# Fitting a two-helix minibinder to a bacterial response regulator

The binding site on this bacterial response regulator poses a problem of mixed chemistry. Leucines, methionines and aromatic rings lie close to acidic side chains and exposed backbone, so a binder has to cover the greasy parts while finding partners for the polar ones.

Target sequence: MIKRILVIDDDEAIRKVFLLALEGTSFQVDTVSSGEKGIEMVQEQSYDLIYIDLKMPGMNGVDTLKKIRKINPDIPVYIITAYYGEFADQLTKAQADGLNFELMMKPLTMDQIVCLTRGILEGSTLY

Starting binder: MTEEQRRRRLQVIAIRIENLGEMFGEIVREVEESGEIDPETRDELRLLAFFIKNQFQRLEALLQQ

Predicted starting complex, target first:
């Protein structure tokens, strides 16, 4: 079946980079500009991988992760951020509460996005 | 597991480790500028240690396959 990826980031340039990087793959890529919309998408469709930005107006990425985990505890989630320190306390608490996620620092190159995404979805039974 | 699948898994681990190294560099720069390790920085270091351990666990799993 076709693998589905959700990208949640309020920055249009970032959403475009993910779309361009993954254009040559067989993956279906959906992008949304807010955590609230991301939660709606997860409620309506099944996703195999989710990328979430931390710093967004309104609902931040940690709150988005928490709500997504109430819907589906197992979808691989990568939190990608330019700033770890502002959210360090919230991320530490989420990790201590057993919420699964990976954390990566921005920026990611297009090659890194492709390699990461294919490695997670095509090459691994491991998260 | 094919050699291609193993190579892709190793590439993912390498990308994650390189990225964690960049995160560490940012933390070092922050400490050099402020002159202290405050509670926020301690949380950053705890997150870094946790994710580094995850990469080693994934490497170990690959070696056992």
């Amino acid at each position: 079946m076709i693998k589905r990826i959700l990208v949640i980031d309020d920055d249009e340039a970032i959403r475009k980079v993910f779309l361009l990087a993954l254009e040559g793959t067989s993956f279906q890529v959906d992008t949304v500009s807010s955590g609230e919309k991301g939660i709606e998408m997860v409620q309506e469709q099944s996703y195999d991988l989710i990328y979430i930005d931390l710093k967004m107006p309104g609902m931040n990425g940690v709150d988005t992760l928490k709500k997504i985990r109430k819907i589906n505890p197992d979808i691989p989630v990568y939190i990608i951020t330019a700033y770890y320190g502002e959210f360090a306390d919230q991320l530490t608490k989420a990790q201590a509460d057993g919420l699964n996620f990976e954390l990566m620092m921005k920026p990611l190159t297009m090659d890194q996005i492709v390699c990461l995404t294919r490695g997670i979805l095509e090459g691994s039974t491991l998260y | 597991m094919t050699e291609e699948q193993r190579r892709r898994r190793l590439q993912v681990i390498a990308i994650r480790i390189e990225n964690l190294g960049e995160m560490f560099g940012e933390i070092v720069r922050e400490v050099e500028e402020s002159g202290e390790i405050d509670p926020e920085t301690r949380d950053e270091l705890r997150l870094l240690a946790f994710f580094i351990k995850n990469q080693f666990q994934r490497l170990e799993a690959l070696l056992q396959q």

All structures and binding effects described here come from computation, with none measured in the laboratory. The binder has 65 residues, and every residue named with a higher number belongs to the target. Each mutant is built on the best binder so far, called the parent sequence, and compared with it. Mutations arrive in groups, so explanations that single one out are inferences.

## The rim of the site and Glu102

The mutant p.Arg9Asn/p.Glu30Lys/p.Asp43Lys/p.Glu44Thr is a better predicted binder than the starting design. On the binder's second helix, Asp43 sits near the target's Asp89, and lysine turns that like-charge pairing into a salt bridge, a plausible source of the gain. On the first helix, Asn9 hydrogen-bonds to the backbone of Ser124, where arginine reaches that of Gly123. Thr44 rests against Tyr84 instead of Gly85, while position 30 has no lasting contact either way. All four mutations enter the parent sequence.

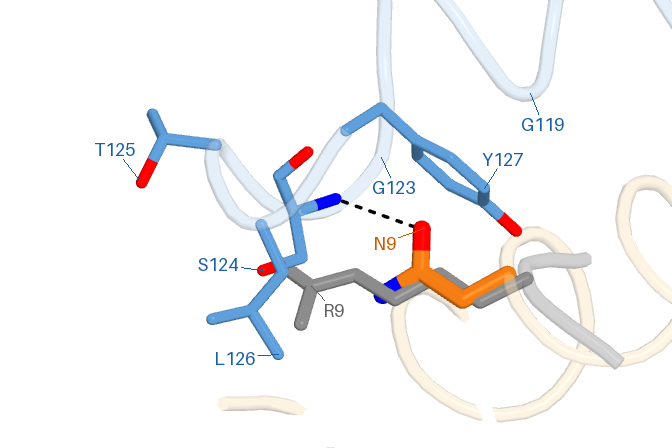
The p.Arg9Asn site near target Gly123, Ser124 and Tyr127, with the old side chain gray, the new one orange and target residues blue. In every panel, a dashed line is a polar contact in that particular model; the discussion ignores those that don't recur across predictions.

Introducing p.Glu22Pro/p.Gln55Asp/p.Ala61Phe/p.Leu62Asn is predicted to be severely damaging. Binder Gln55 hydrogen-bonds to the target's Glu102, whereas aspartate sets one negative charge beside another. Proline, which lacks a backbone NH, may also strain the first helix. A new contact between Phe61 and Tyr127 does not rescue the mutant.

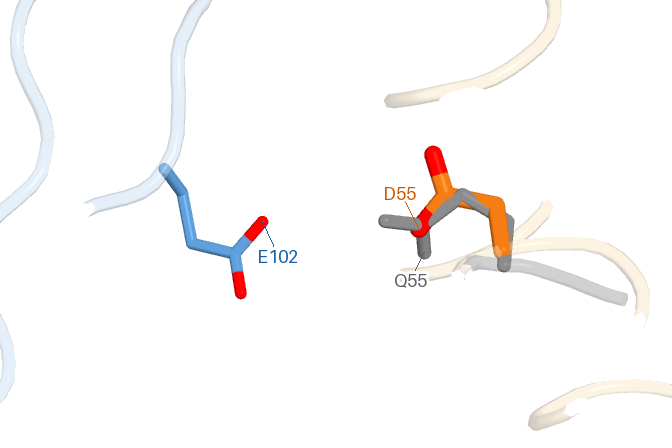
The p.Gln55Asp mutation beside target Glu102.

The combination p.Glu26Arg/p.Glu40Asn/p.Phe50Arg/p.Arg58Gln scores below the parent sequence. Binder Glu26 hydrogen-bonds to the target's Tyr84 and lies against Met105, but arginine only grazes Lys106 and Pro107. Arg50 trades packing on Gln95 for a hydrogen bond to Thr92, and Gln58 reduces a salt bridge with Glu102 to a neutral hydrogen bond. The cost cannot be pinned on any one change.

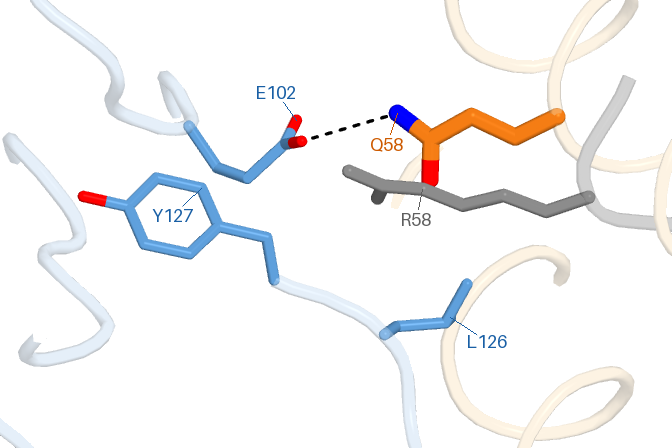
The p.Arg58Gln mutation with target Glu102, Leu126 and Tyr127.

## Around the target's Tyr78

With p.Met1Arg/p.Arg16Glu, the design is a much poorer predicted binder. Position 1 hardly meets the target before or after, which points to position 16 in the middle of the first helix. Glutamate keeps arginine's hydrogen bond to Tyr78 but brings a negative charge close to Glu102. Repulsion there probably outweighs the preserved bond.

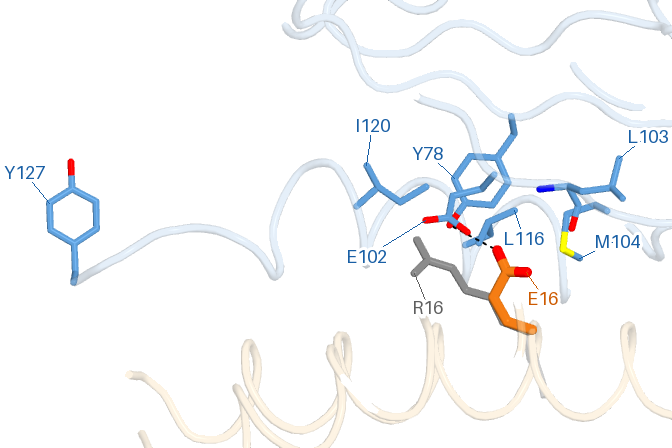
The p.Arg16Glu mutation among target Tyr78, Glu102 and Met104.

The mutant p.Asn9His/p.Arg16Phe/p.Glu40Leu/p.Leu47Ile scores far below the parent sequence. His9 retains the bond to Ser124, and Leu40 and Ile47 both touch Ala88. Phe16 nestles among the target's Tyr78, Glu102, Met104 and Leu116, but it offers neither a hydrogen bond nor a positive charge, and binder Gln55 loses its bond to Glu102. Extra nonpolar contact seems a poor exchange for those polar partners.

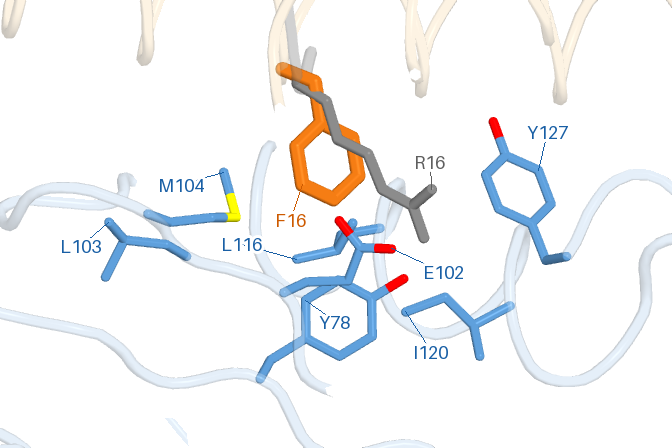
The p.Arg16Phe mutation with target Tyr78, Glu102, Met104 and Leu116.

## From Tyr84 to the Phe101 patch

Making p.Leu47Ile/p.Phe50Trp/p.Phe51Met/p.Leu62Met is predicted to be very harmful. Binder Phe51 spans the target's Phe101, Glu102 and Leu103, while flexible methionine misses Glu102. Ile47 keeps Leu91 but exchanges Thr92 for Ala88, and Trp50 meets Gln95 just as phenylalanine does. The Glu26 bond to Tyr84 also disappears. These modest shifts explain the large drop only in part.

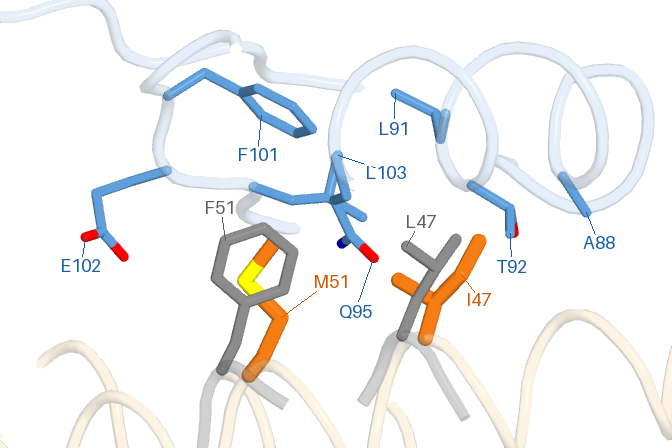
The p.Leu47Ile and p.Phe51Met mutations facing target Leu91, Phe101 and Leu103.

The set p.Asn9Arg/p.Phe50Ser/p.Phe51His/p.Arg58Gln is predicted to be tolerated, scoring about level with the parent sequence, which stays in place. Ser50 hydrogen-bonds to the target's Gln95, His51 keeps a flat ring against Phe101 and Leu103, and Gln58 still bonds to Glu102. Arg9 gives up the bond to Ser124. In this combination, at least, neither phenylalanine nor the charge at position 58 is indispensable.

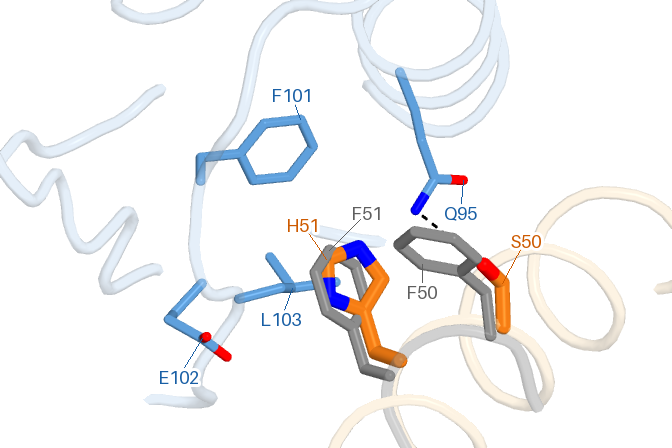
The p.Phe51His and p.Phe50Ser mutations near target Gln95, Phe101 and Leu103.

A much poorer predicted binder results from p.Ile13Leu/p.Glu18Lys/p.Met23Gln/p.Glu26Lys. Positions 13 and 18 have little or no contact with the target. Met23, however, lies across Tyr84, Leu103 and Met105, and polar glutamine lets go of Leu103. Lys26 loses both the bond to Tyr84 and the packing on Met105. This patch appears to suit a nonpolar side chain with an acidic neighbour.

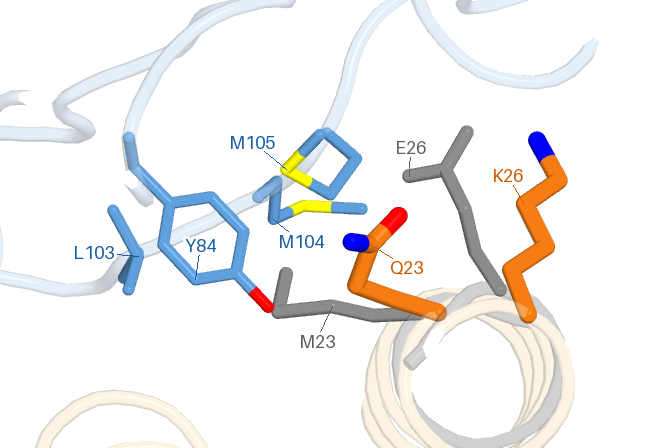
The p.Met23Gln and p.Glu26Lys mutations by target Tyr84, Leu103 and Met105.

## Along the target's C-terminal helix

The pair p.Arg8Leu/p.Arg58Lys is predicted to be advantageous. Binder Arg8 forms a salt bridge with Glu122 but also sits near the target's positive Arg118. Leucine gives up the bridge, removes the repulsion and still rests on Glu122, which may be a net benefit. Lys58 preserves arginine's salt bridge with Glu102 and its contact with Tyr127. Both mutations join the parent sequence.

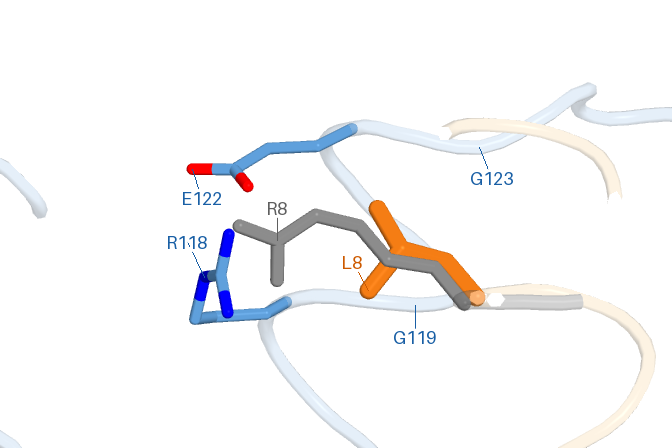
The p.Arg8Leu mutation next to target Arg118 and Glu122.

Shortening two side chains with p.Ile15Val/p.Gln55Asn is predicted to be harmless, with no clear gain, and neither mutation is kept. Val15 touches the same target residues as isoleucine: Gln112, Cys115 and Leu116. Asn55 keeps the hydrogen bond to Glu102. Chemical character seems to matter more than exact length at these positions.

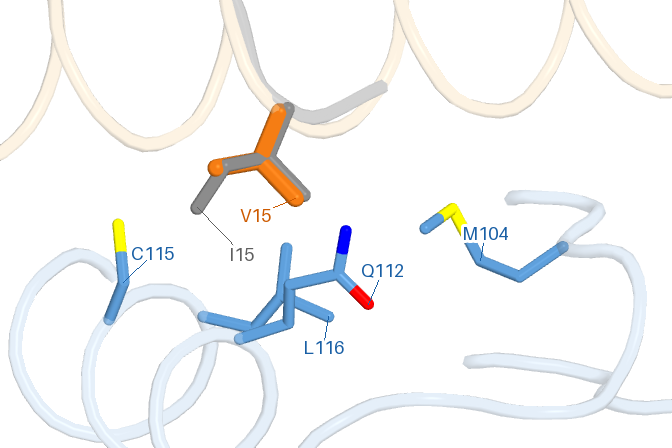
The p.Ile15Val mutation against target Gln112, Cys115 and Leu116.

The mutant p.Asn9Asp/p.Val12Leu/p.Arg16Glu/p.Lys58Arg scores far below the parent sequence. It yields no reliable model of the complex, so its new contacts cannot be read. In the present parent sequence, Arg16 forms a salt bridge with Glu102 and hydrogen-bonds to Tyr78 and the backbone of Tyr127. Reversing that charge is again a likely culprit.

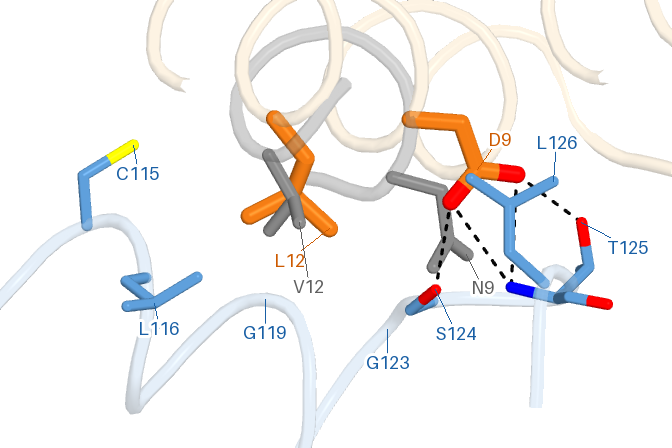
The p.Asn9Asp and p.Val12Leu sites near target Leu116, Gly119 and Ser124.

## The strand from Glu102 to Met105

Although chemically modest, p.Asn19Asp/p.Ala61Ser is predicted to be highly damaging. Like asparagine, binder Asp19 lies against Met104 and Met105 and bonds to the Met105 backbone. Ser61 loses only a glancing touch on Tyr127. The contacts at these sites do not explain the result, though burying a charge against two methionines could be costly.

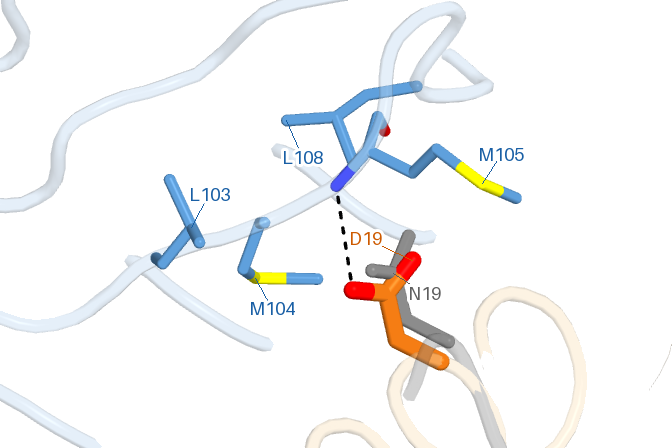
The p.Asn19Asp mutation beside target Met104 and Met105.

The design carrying p.Arg16Tyr/p.Asn19Leu/p.Phe51Val/p.Lys58Asn is a far poorer predicted binder, and it cannot be placed on the target with confidence. The mutations remove both positive partners of Glu102, the amide that bonds to Met105 and the ring that covers Phe101. Their separate costs are unknown.

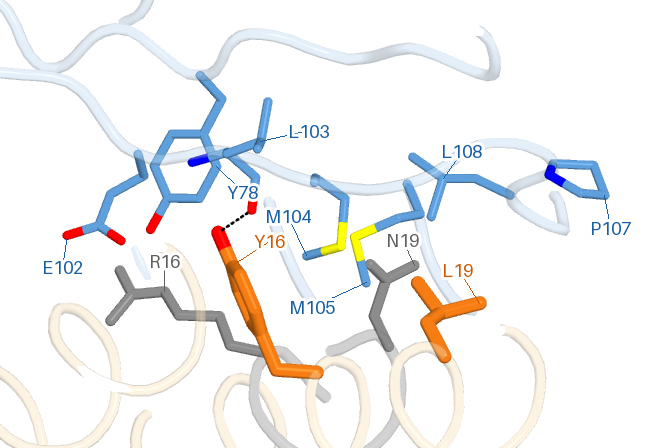
The p.Arg16Tyr and p.Asn19Leu sites along target Tyr78, Glu102 and Met105.

The changes p.Arg16Lys/p.Glu26Tyr/p.Asn54Thr/p.Lys58Val are predicted to be harmful. Lys16 keeps the bond to Tyr78 and the salt bridge with Glu102, but not the bond to the Tyr127 backbone. Val58 leaves both Glu102 and Tyr127, and Tyr26 packs against the target's Tyr83 and Met105 without bonding to Tyr84. Keeping the charge at position 16 does not offset the other changes.

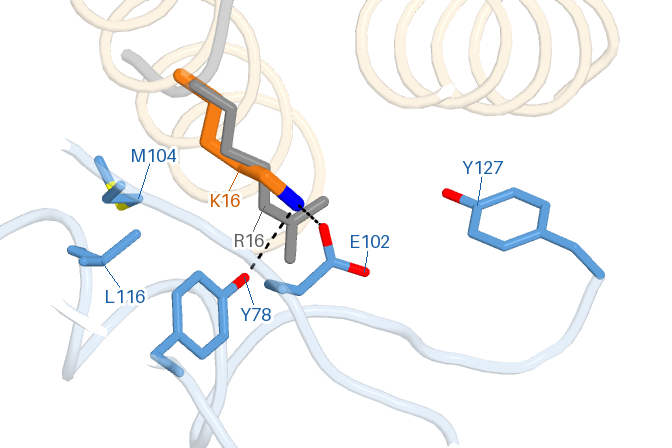
The p.Arg16Lys mutation with target Tyr78, Glu102 and Tyr127.

The mutant p.Leu8Met/p.Glu22Leu/p.Phe50His/p.Phe51Tyr scores well below the parent sequence, a large drop. Yet His50 adds a hydrogen bond to Gln95, Tyr51 adds one to the Phe101 backbone, and Met8 and Leu22 lie against Arg118 and Met105 respectively. Binder Met1 and Asn9 lose touch with Tyr127, but the contacts offer no clear explanation. New hydrogen bonds do not guarantee better predicted binding.

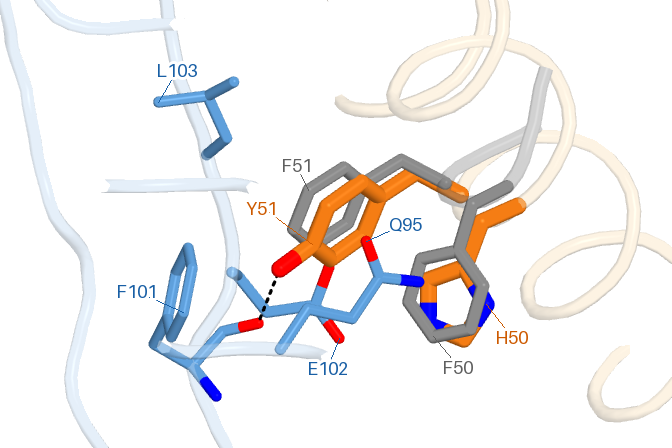
The p.Phe51Tyr and p.Phe50His mutations near target Gln95, Phe101 and Glu102.

## The flanks of the interface

Combining p.Val12Leu/p.Phe50Leu/p.Lys58Ala/p.Leu62Pro gives a poorer predicted binder. Leu12 adds the target's Ile120 to valine's contacts with Leu116 and Gly119, and Leu50 still meets Gln95. Ala58, however, reaches neither Glu102 nor Tyr127, and Pro62 leaves Tyr127 and may fray the second helix. Those losses plausibly outweigh the added packing.

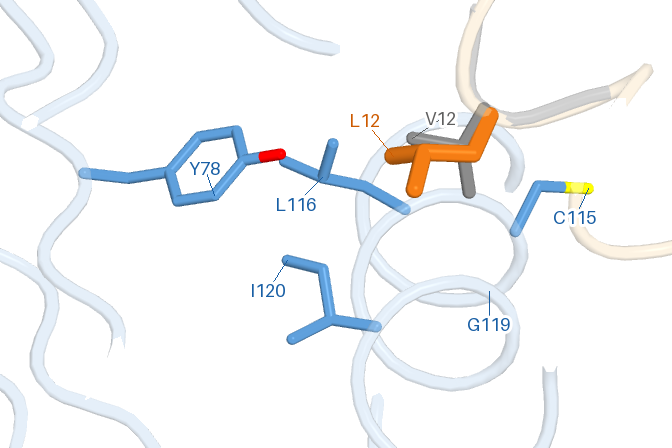
The p.Val12Leu mutation facing target Leu116, Gly119 and Ile120.

The group p.Asn9Leu/p.Glu22Asp/p.Glu40Tyr/p.Leu47Arg is predicted to be damaging. Leu9 stays against the target's C-terminal loop but drops the bond to Ser124, and Tyr40 bonds to the Gly85 backbone. Arg47 gains a salt bridge with Asp89 while abandoning Leu91 and Leu103. Uncovering those leucines may cost more than an exposed ion pair returns.

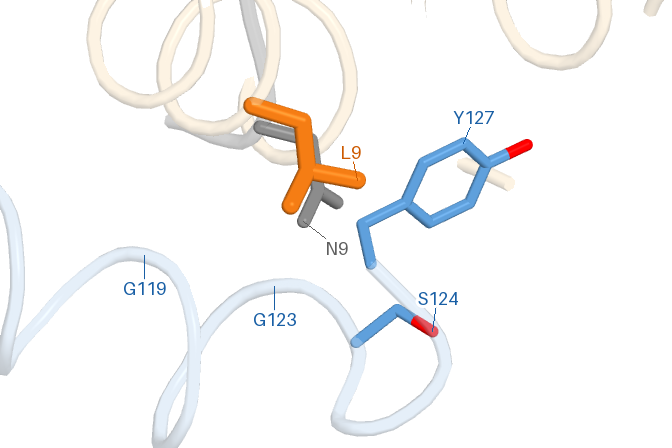
The p.Asn9Leu mutation by target Gly123, Ser124 and Tyr127.

The pair p.Phe51Leu/p.Gln65Gly scores below the parent sequence. Of phenylalanine's three partners, Leu51 keeps only Leu103, suggesting that it covers the patch less well than a ring. Glycine also removes the hydrogen bond from the binder's last residue to Tyr127, so either mutation could contribute.

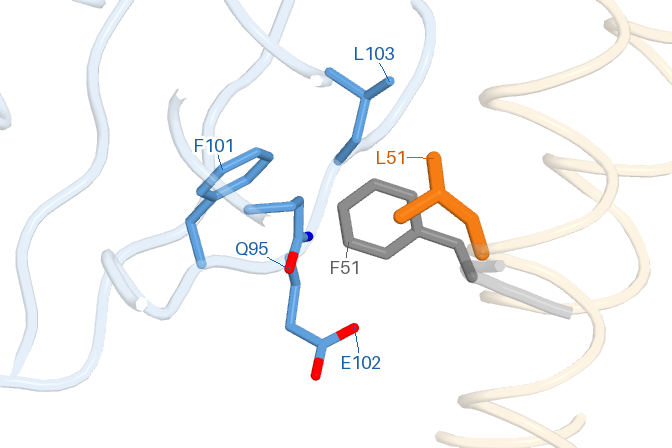
The p.Phe51Leu mutation opposite target Phe101, Glu102 and Leu103.

## What this target wants from a binder

The best design carries p.Arg8Leu/p.Arg9Asn/p.Glu30Lys/p.Asp43Lys/p.Glu44Thr/p.Arg58Lys. It is a much better predicted binder than the starting design, and its interface is modelled with confidence.

Final binder: MTEEQRRLNLQVIAIRIENLGEMFGEIVRKVEESGEIDPETRKTLRLLAFFIKNQFQKLEALLQQ

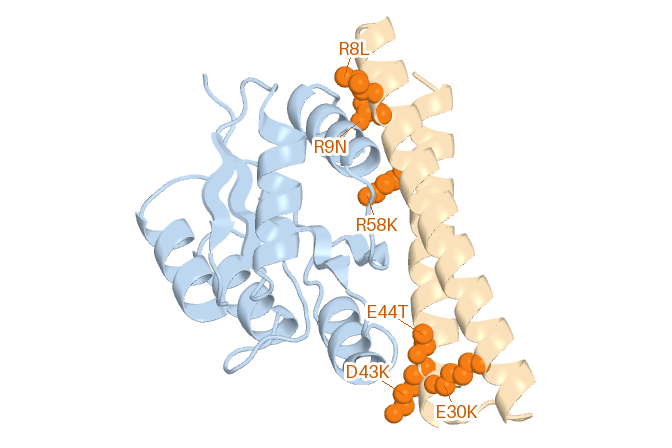
The whole final complex, with the target pale blue, the binder pale orange and side chains that differ from the start as orange spheres.

The predictions favor positive charges and hydrogen-bond donors around the target's Glu102. Binder Arg16 appears central, since it also bonds to Tyr78 and every mutant replacing it scores lower. Position 55 accepts either amide, and position 58 suits lysine or arginine, with glutamine tolerated in one combination. At the rim, the favored design has Lys43 opposite Asp89, neutral Leu8 near Arg118 and Asn9 on the Ser124 backbone.

For packing, the predictions favor nonpolar side chains at binder positions 12 and 15 along the target's C-terminal helix, Met23 and Leu47 over Leu103, and phenylalanine, or possibly histidine, at 51 against Phe101. Neutral Asn19 bonds to the Met105 backbone, and Glu26 to Tyr84.

They disfavor acids near Glu102 or at position 19, positive charges at 26 and 47, prolines in the helices, and side chains at 58 too short to reach the target. Because no mutation is tested alone, these preferences remain inferences from groups of changes.